Side-chain replacements in a minibinder for an actinomycete protein

A phenylalanine on a target loop presents its ring to this binding site, which also holds tyrosines, aliphatic side chains and several acidic residues. The target is a thymidylate synthase/dCMP hydroxymethylase domain-containing protein from Actinomycetes.

Target sequence: MVELEIATVASGWPDVVALFAGDLPVRIATRHGVSFDLPGLTVWLRNPADLTPPPGYPYPELIKDYRDRLFGDQRESSLLHQRLRRWAPADGTPVDQFAQAVALLRQDEHSRSAVFSTWQPEEDLGGRFPVSPVGGALRIVADELVLFLTARSVDVWVGLVPELLTFAQLASDAALDLGLTRSQVCYQAWSAHLYEVDYLTYLSETR

The starting minibinder has 69 residues: HVLSKRDKELKKHFEELAQKSLDKVAELKAEGDSPENQALIAINLAIAAKYKVFAQLVENGFEYINYVS

Co-folded model of the target and the binder:
């Protein structure tokens, strides 16, 4: 289990990728190619309000697309958005879990039950491309909003940046909604991985 | 199956981004064989390959974002 503190996504993403140059990652052959895997990574994002993307991130279009899909566009949204903001019980009204988590903290700033779930076992267990975040929570600690998010896995080269920036925006927005000026994101992935082809790209850029 | 209008547009967008990266590769090859150009060629080939995979996932009805997880 590796833990890293980063100030911003822009400044910290290179430090996350640099972890894969060390001896801790495990080399795993997957159906998508060879990857280097950290079994358990925790990232503390201390300044989520700074949404500047990392200058070296090669997929800037994915940042906007992830955000638009998670916040819901005019006609279509991601499965993750549906799970988080429109959770549909079998025969009930869709639930906005994130808004209800914020409302719990508005009613009780010390709540430890402002939790949301984005994993659905019947659909996701054994699925080909299940959602990555499985759930999280909001807490107020020392007048600061902390958004906790747990992902089953993340591709640190392609997927981490859009996901962190988007949830950083959610955390910052929730803090403002609660009358708070500060927030953090605590992001945990059970698998943080870097495909070998992307590691070679990283090496070519750092030499 | 039948793609929605948004998914048809998204697939086309990813195909265009892949081609943009391939066009950059061709430009870099024409400029010379320096170690810097070789690195940029490899980066753009990787970017093009990723966008082609995303376009195929959209064509097959998958959310590409879950692929990068």
């Amino acid at each position: 289990m590796v833990e890293l503190e980063i100030a911003t996504v822009a400044s910290g993403w290179p430090d996350v990728v640099a972890l894969f140059a060390g001896d801790l990652p495990v080399r795993i052959a997957t159906r998508h190619g060879v990857s280097f895997d950290l079994p358990g990574l925790t990232v503390w994002l201390r300044n989520p309000a700074d949404l500047t993307p990392p200058p070296g991130y090669p997929y800037p279009e994915l940042i906007k697309d992830y955000r638009d899909r998670l916040f819901g566009d005019q006609r279509e949204s991601s499965l993750l958005h549906q799970r988080l903001r429109r959770w549909a019980p079998a025969d009930g009204t869709p639930v906005d879990q994130f808004a209800q988590a914020v409302a719990l903290l508005r009613q009780d700033e010390h709540s430890r039950s402002a939790v949301f779930s984005t994993w659905q076992p019947e659909e996701d267990l054994g699925g080909r491309f299940p959602v990555s975040p499985v759930g999280g929570a909001l807490r107020i600690v020392a007048d600061e909003l902390v958004l906790f998010l747990t992902a089953r896995s993340v591709d640190v080269w392609v997927g981490l940046v859009p996901e962190l920036l988007t949830f950083a925006q959610l955390a910052s927005d929730a803090a403002l909604d609660l009358g708070l000026t500060r927030s953090q994101v605590c992001y945990q992935a059970w698998s943080a991985h870097l495909y070998e082809v992307d590691y070679l790209t990283y090496l070519s850029e750092t030499r | 199956h039948v793609l929605s209008k948004r998914d048809k547009e998204l697939k086309k967008h990813f195909e265009e981004l892949a081609q943009k990266s391939l066009d950059k590769v061709a430009e870099l090859k024409a400029e010379g064989d320096s170690p810097e150009n070789q690195a940029l060629i490899a980066i753009n080939l990787a970017i093009a390959a990723k966008y082609k995979v995303f376009a195929q996932l959209v064509e097959n009805g998958f959310e590409y974002i879950n692929y990068v997880s």

All structures and binding effects here come from computation rather than measurement. Each trial makes replacements in the parent sequence, meaning the best binder design up to that point.

1. Should Y51H with I65E be considered a gain-of-binding variant? No, predicted binding is neutral. His51, in the binder's second helix, keeps tyrosine's contact with target Tyr59 and adds a hydrogen bond to it. Glu65, in the third helix, lies against target Tyr66 as isoleucine does. The effects may be small or may cancel, and the parent sequence stays.

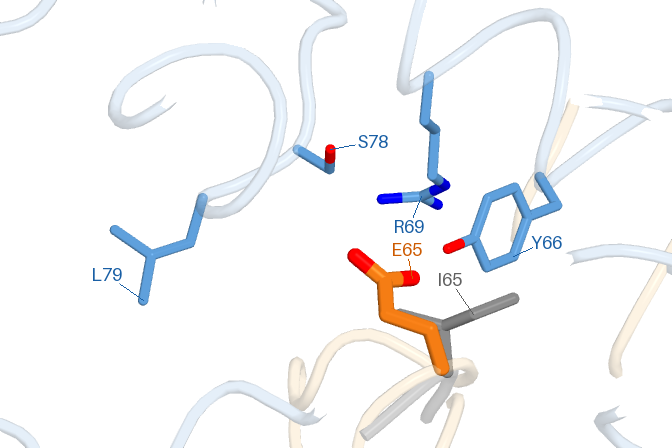
I65E near target Tyr66, Arg69 and Leu79, with the old side chain gray, the new one orange and target residues blue. Throughout, dashed lines are the polar contacts of just the one model drawn; the description keeps to bonds found in a majority of the models.

2. Does the variant with Y51H and F62V bind more tightly than the parent sequence does? Yes, more tightly, by prediction. Binder His51 again hydrogen-bonds to target Tyr59. In the loop after the binder's second helix, the smaller Val62 keeps contact with target Phe129 but gives up target Arg128. Neither replacement is tested alone, so the credit belongs to the pair, and both carry forward.

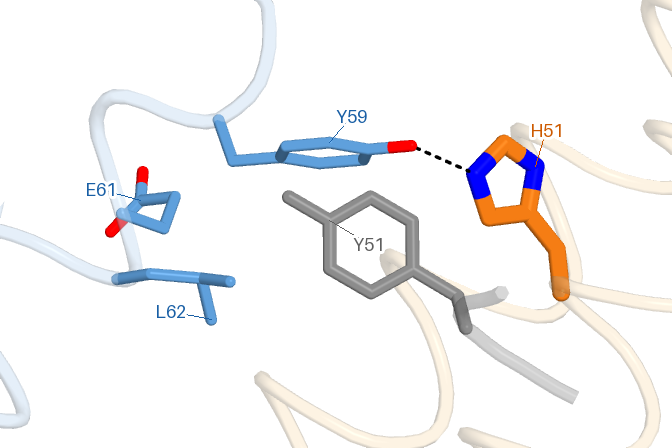
Y51H beside target Tyr59, Glu61 and Leu62.

3. Is F54N a gain or a loss for binding? Seemingly a large loss, as modelled. Phe54, in the binder's second helix, rests against target Val158, whereas the short, polar asparagine finds no lasting partner. Binder His51 also loses its hydrogen bond to target Tyr59. This spot probably needs nonpolar bulk, and phenylalanine stays.

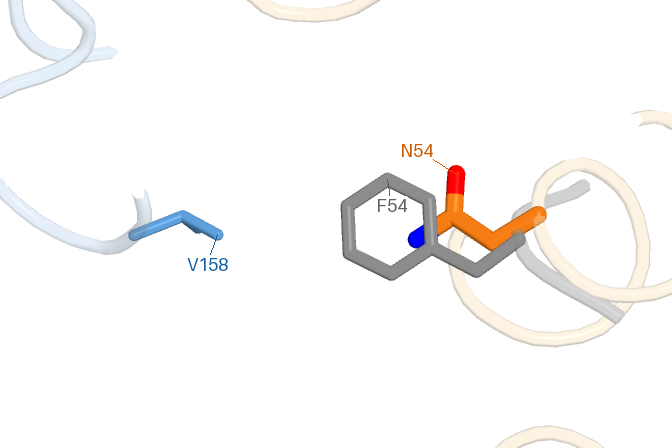
F54N with target Val158.

4. Should F14D count as a gain of binding? No, it is predicted to lose heavily. Phe14, in the binder's first helix, lies against target Leu62. The aspartate variant cannot be placed reliably, so its contacts are unknown, but a charge would plausibly suit that hydrophobic neighbor poorly. The replacement is dropped.

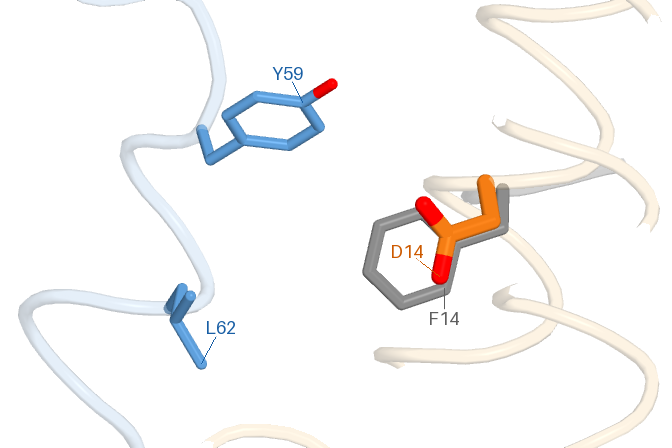
F14D with target Tyr59 and Leu62.

5. Does the I43L variant bind more tightly than the parent sequence? Yes, it is expected to. Either side chain reaches from the binder's second helix to target Leu200. Elsewhere, binder Asp7 no longer sits near the like charge of target Glu76, but the local contacts do not explain the gain. I43L carries forward.

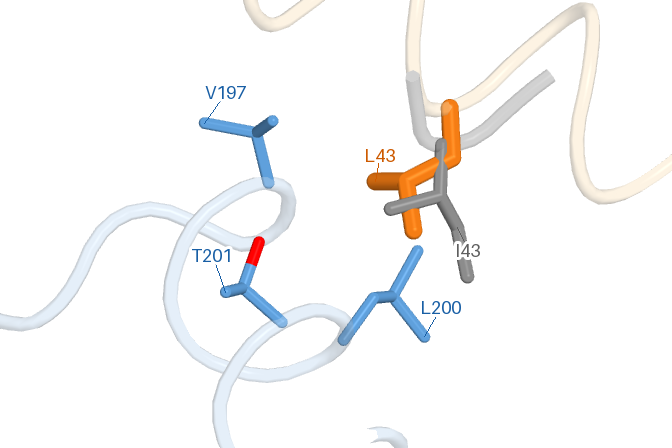
I43L near target Val197, Leu200 and Thr201.

6. Would you call R6K a gain or a loss? Seemingly neither; the prediction is a wash. Arg6, in the binder's first helix, forms salt bridges with target Asp68 and Glu76 but also approaches the target's positive Lys64 and Arg69. Lysine keeps only the bridge to Asp68, perhaps shedding attraction and repulsion together. Arginine stays.

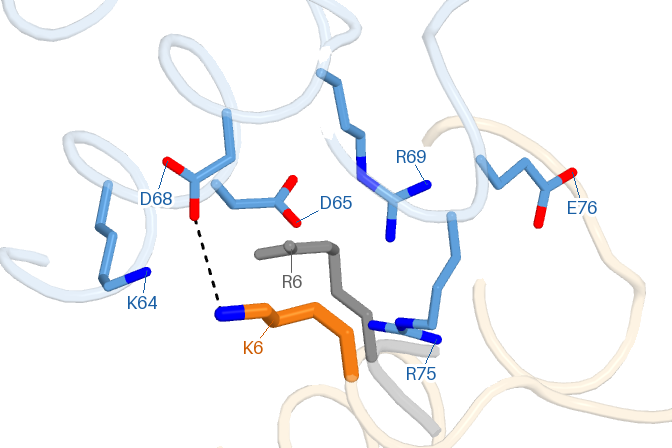
R6K among target Lys64, Asp68, Arg69 and Glu76.

7. Should L10I with A46L be considered a gain-of-binding variant? No, computed binding is neutral. Ile10, in the binder's first helix, sits more snugly than leucine against target Leu62 and Asp65. Leu46, in the second, presses on target Val197, which alanine only grazes. Closer contact need not bring a benefit, and neither replacement is kept.

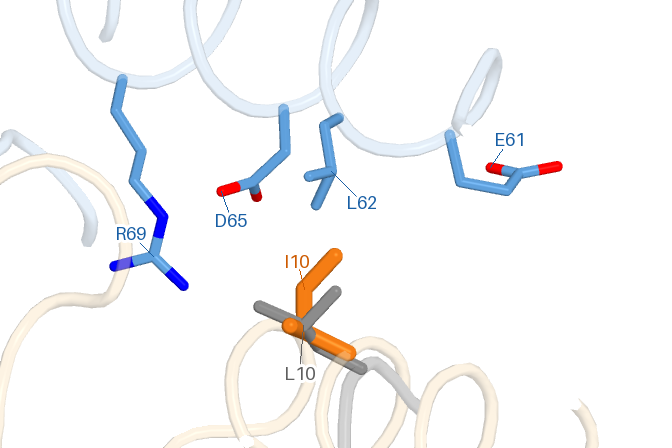
L10I near target Leu62, Asp65 and Arg69.

8. Does the I47T variant bind more tightly than the parent sequence? No, about as tightly, by prediction. Isoleucine and threonine at this position in the binder's second helix both merely brush target Val197 and Thr201. Such a marginal contact may explain why a smaller, more polar residue is tolerated. The parent sequence stands.

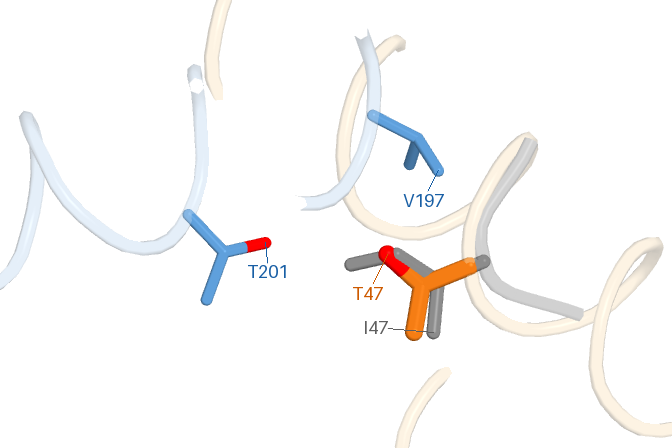
I47T with target Val197 and Thr201.

9. Is I65Y a gain or a loss, in your view? Seemingly a gain, as computed. Binder Ile65 contacts only target Tyr66. Tyrosine keeps that contact, extends to target Ser132, Gly159 and Glu163, and hydrogen-bonds to the glutamate. A long ring tipped with a hydroxyl appears to suit this partly polar space, and I65Y carries forward.

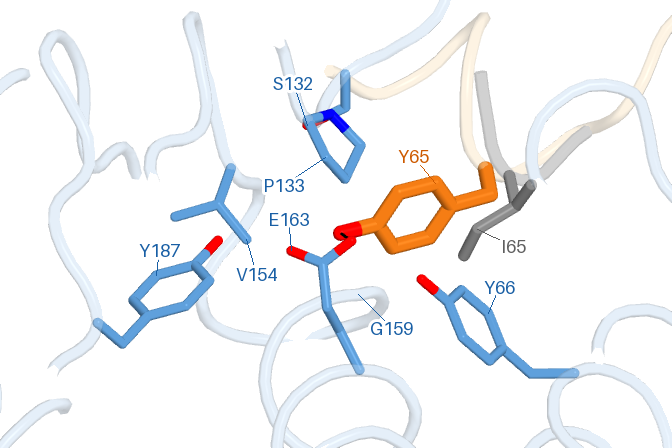
I65Y among target Tyr66, Ser132, Gly159 and Glu163.

10. Should F54V with V68I count as a gain of binding? No, it loses predicted binding. Val54 gives up the binder's phenylalanine contact with target Val158. Ile68, in the binder's third helix, picks up Val158 while keeping backbone hydrogen bonds to target His193 and Tyr195. Given F54N, the missing ring is the likelier cause, though the pair leaves that open. Both are dropped.

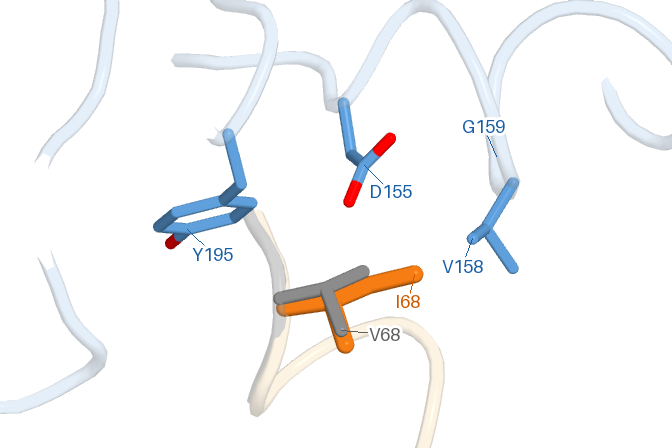
V68I near target Asp155, Val158 and Tyr195.

11. Does the variant with S4G and L10S bind more tightly than the parent sequence? No, less tightly, as modelled. Gly4, in the binder's opening loop, loses a faint contact with target Glu76. Binder Ser10 hydrogen-bonds to target Asp65 and Arg69 but lacks leucine's light touch on target Leu62, and binder Phe54 and Tyr64 leave target Val158. The new bonds may not repay the lost nonpolar contact. Neither replacement is kept.

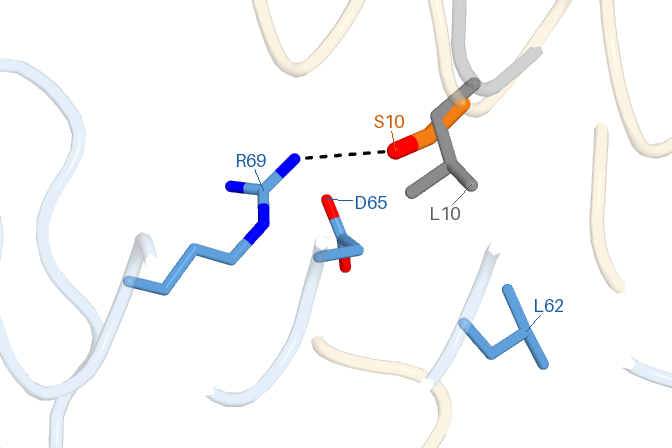
L10S with target Leu62, Asp65 and Arg69.

12. Would you call S69D a gain or a loss? Seemingly a loss, and the predicted drop is large. The binder's last residue, Ser69, hydrogen-bonds through its backbone to target Arg152 and Ser153. Aspartate trades those bonds for a salt bridge with Arg152, and binder Tyr67 loses its backbone bond to target His32. The charge pairing may pull the chain end out of position, and serine stays.

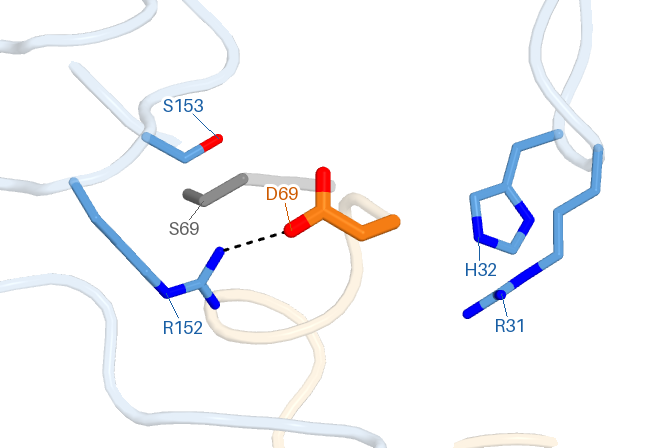
S69D near target His32, Arg152 and Ser153, with the old binder laid onto the new pose.

13. Should Y65A be considered a gain-of-binding variant? No, it is expected to lose binding. Binder Ala65 still meets target Tyr66 but cannot reach target Ser132, Gly159 or Glu163, and backbone hydrogen bonds from binder Tyr67 and Val68 disappear. This suggests that tyrosine also helps seat its neighbors. It is retained.

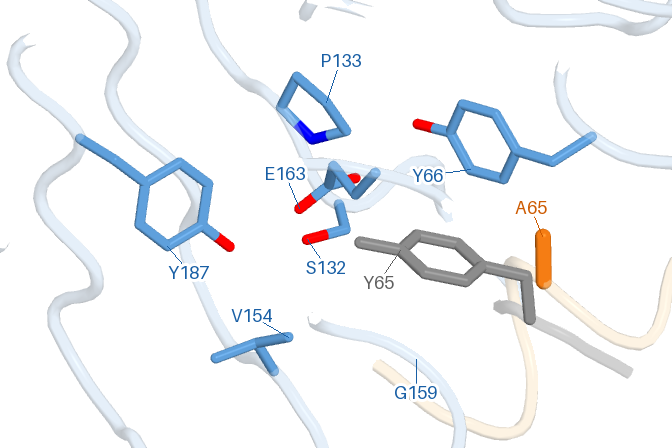
Y65A among target Tyr66, Ser132, Gly159 and Glu163.

14. Does the V62I variant bind more tightly than the parent sequence? No, about as tightly, according to the computation. Both residues touch target Phe129 from the binder's loop, and isoleucine's extra carbon finds no new partner. Valine stays.

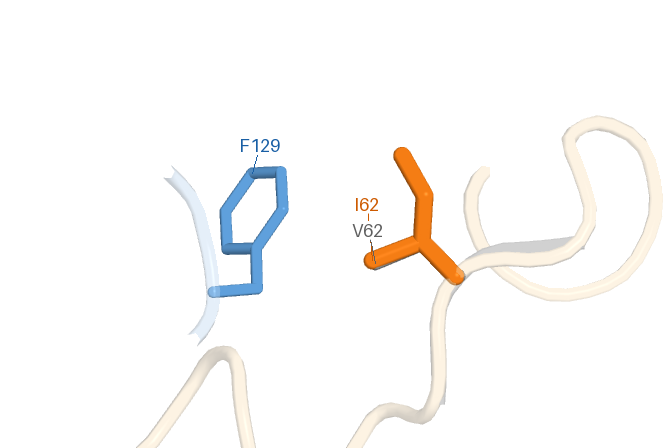
V62I beside target Phe129.

15. Is L10A with Y67R a gain or a loss? Seemingly a large loss in predicted binding. Binder Ala10 gives up leucine's light contacts. Arg67, in the binder's third helix, still meets target His32 and Phe129 but lacks the backbone hydrogen bond that tyrosine makes to His32. A flexible, charged chain may substitute poorly for a ring there, although neither replacement is isolated. Both are dropped.

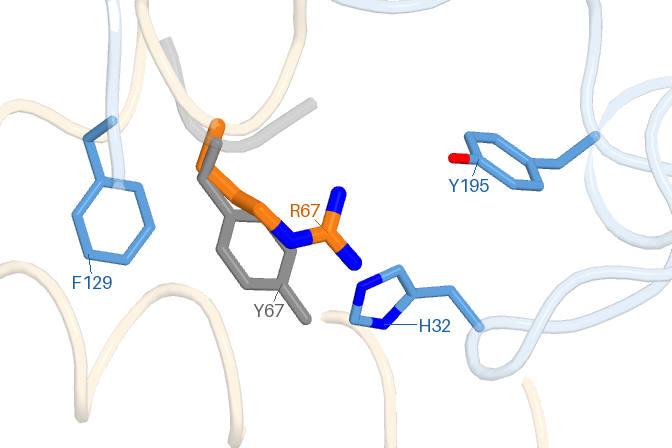
Y67R with target His32, Phe129 and Tyr195.

16. Should Y64T with S69A count as a gain of binding? No, modelled binding is neutral. Thr64, in the binder's third helix, keeps tyrosine's contact with target Leu62 and loses target Val158, which binder Val68 now touches. Binder Ala69 retains the backbone bond to target Ser153, though not to Arg152. Unlike aspartate, alanine apparently leaves the chain end seated. The parent sequence stands.

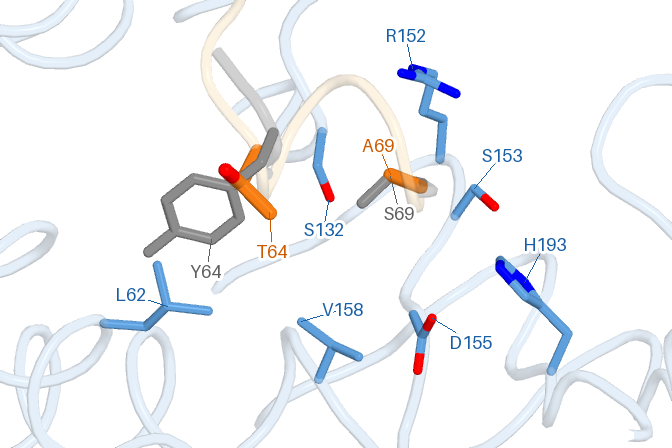
S69A and Y64T with target Leu62, Arg152, Ser153 and Val158.

17. Does the F14Y variant bind more tightly than the parent sequence? No, less tightly, by prediction. Binder Tyr14 touches and hydrogen-bonds to target Glu61, abandoning phenylalanine's contact with target Leu62. Together with F14D, this suggests that the position is best kept nonpolar. Phenylalanine stays.

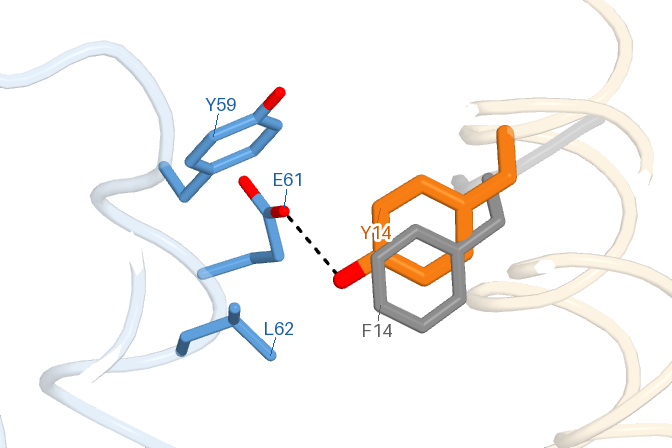
F14Y near target Tyr59, Glu61 and Leu62.

18. Would you call Y64W with Y67P a gain or a loss? Seemingly a large loss, as computed. Binder Trp64 adds contacts with target Tyr66 and Pro162 and a hydrogen bond to target Asp65. Binder Pro67 gains a backbone bond to target Arg152 but loses target His32 and Phe129 entirely. Proline, rigid and lacking an amide hydrogen, may distort this segment, though tryptophan could share the blame. Neither is kept.

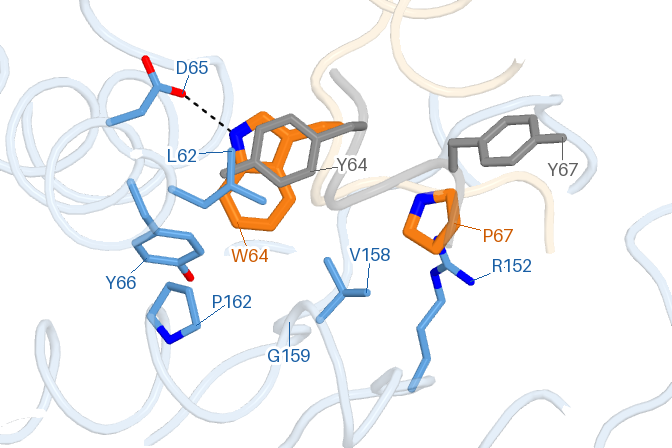
Y64W and Y67P with target Leu62, Asp65, Tyr66, Arg152 and Val158.

The best design combines I43L, Y51H, F62V and I65Y. It is predicted to bind far better than the start, and its interface is modelled with confidence.

Its sequence is: HVLSKRDKELKKHFEELAQKSLDKVAELKAEGDSPENQALIALNLAIAAKHKVFAQLVENGVEYYNYVS

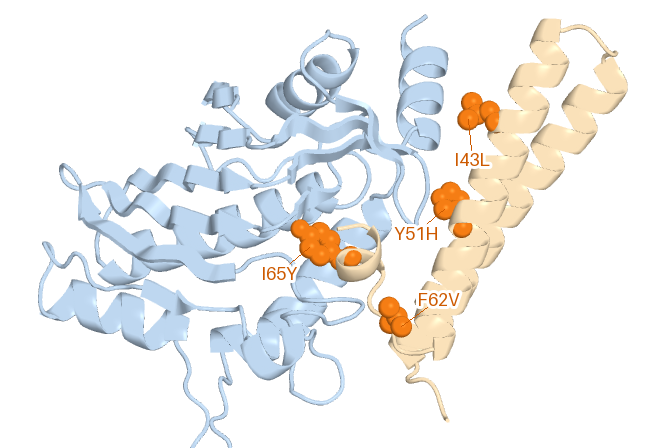
The whole final complex, with the target pale blue, the binder pale orange and side chains that differ from the start as orange spheres.

The predictions favor a binder that covers the target's hydrophobic residues with nonpolar side chains: binder Phe14 against target Leu62, binder Phe54 against target Val158, and leucine rather than isoleucine at binder position 43 against target Leu200. They also favor, as a pair, binder His51 bonding to target Tyr59 and binder Val62 beside target Phe129, where isoleucine serves equally well.

Toward the binder's end, they favor Tyr65 reaching target Glu163, probably Tyr67 against target His32 and Phe129, and a small, uncharged residue 69 whose backbone can bond to target Ser153. Binder positions 6 and 47 tolerate the replacements tried. The changes to avoid, on these predictions, are polar groups at binder position 14, small side chains at 54 or 65, an acidic side chain at 69 and, less certainly, shrinking Leu10 or removing the ring at 67. A new hydrogen bond or salt bridge appears to be a poor trade when it displaces nonpolar contact or the backbone bonds at the binder's end.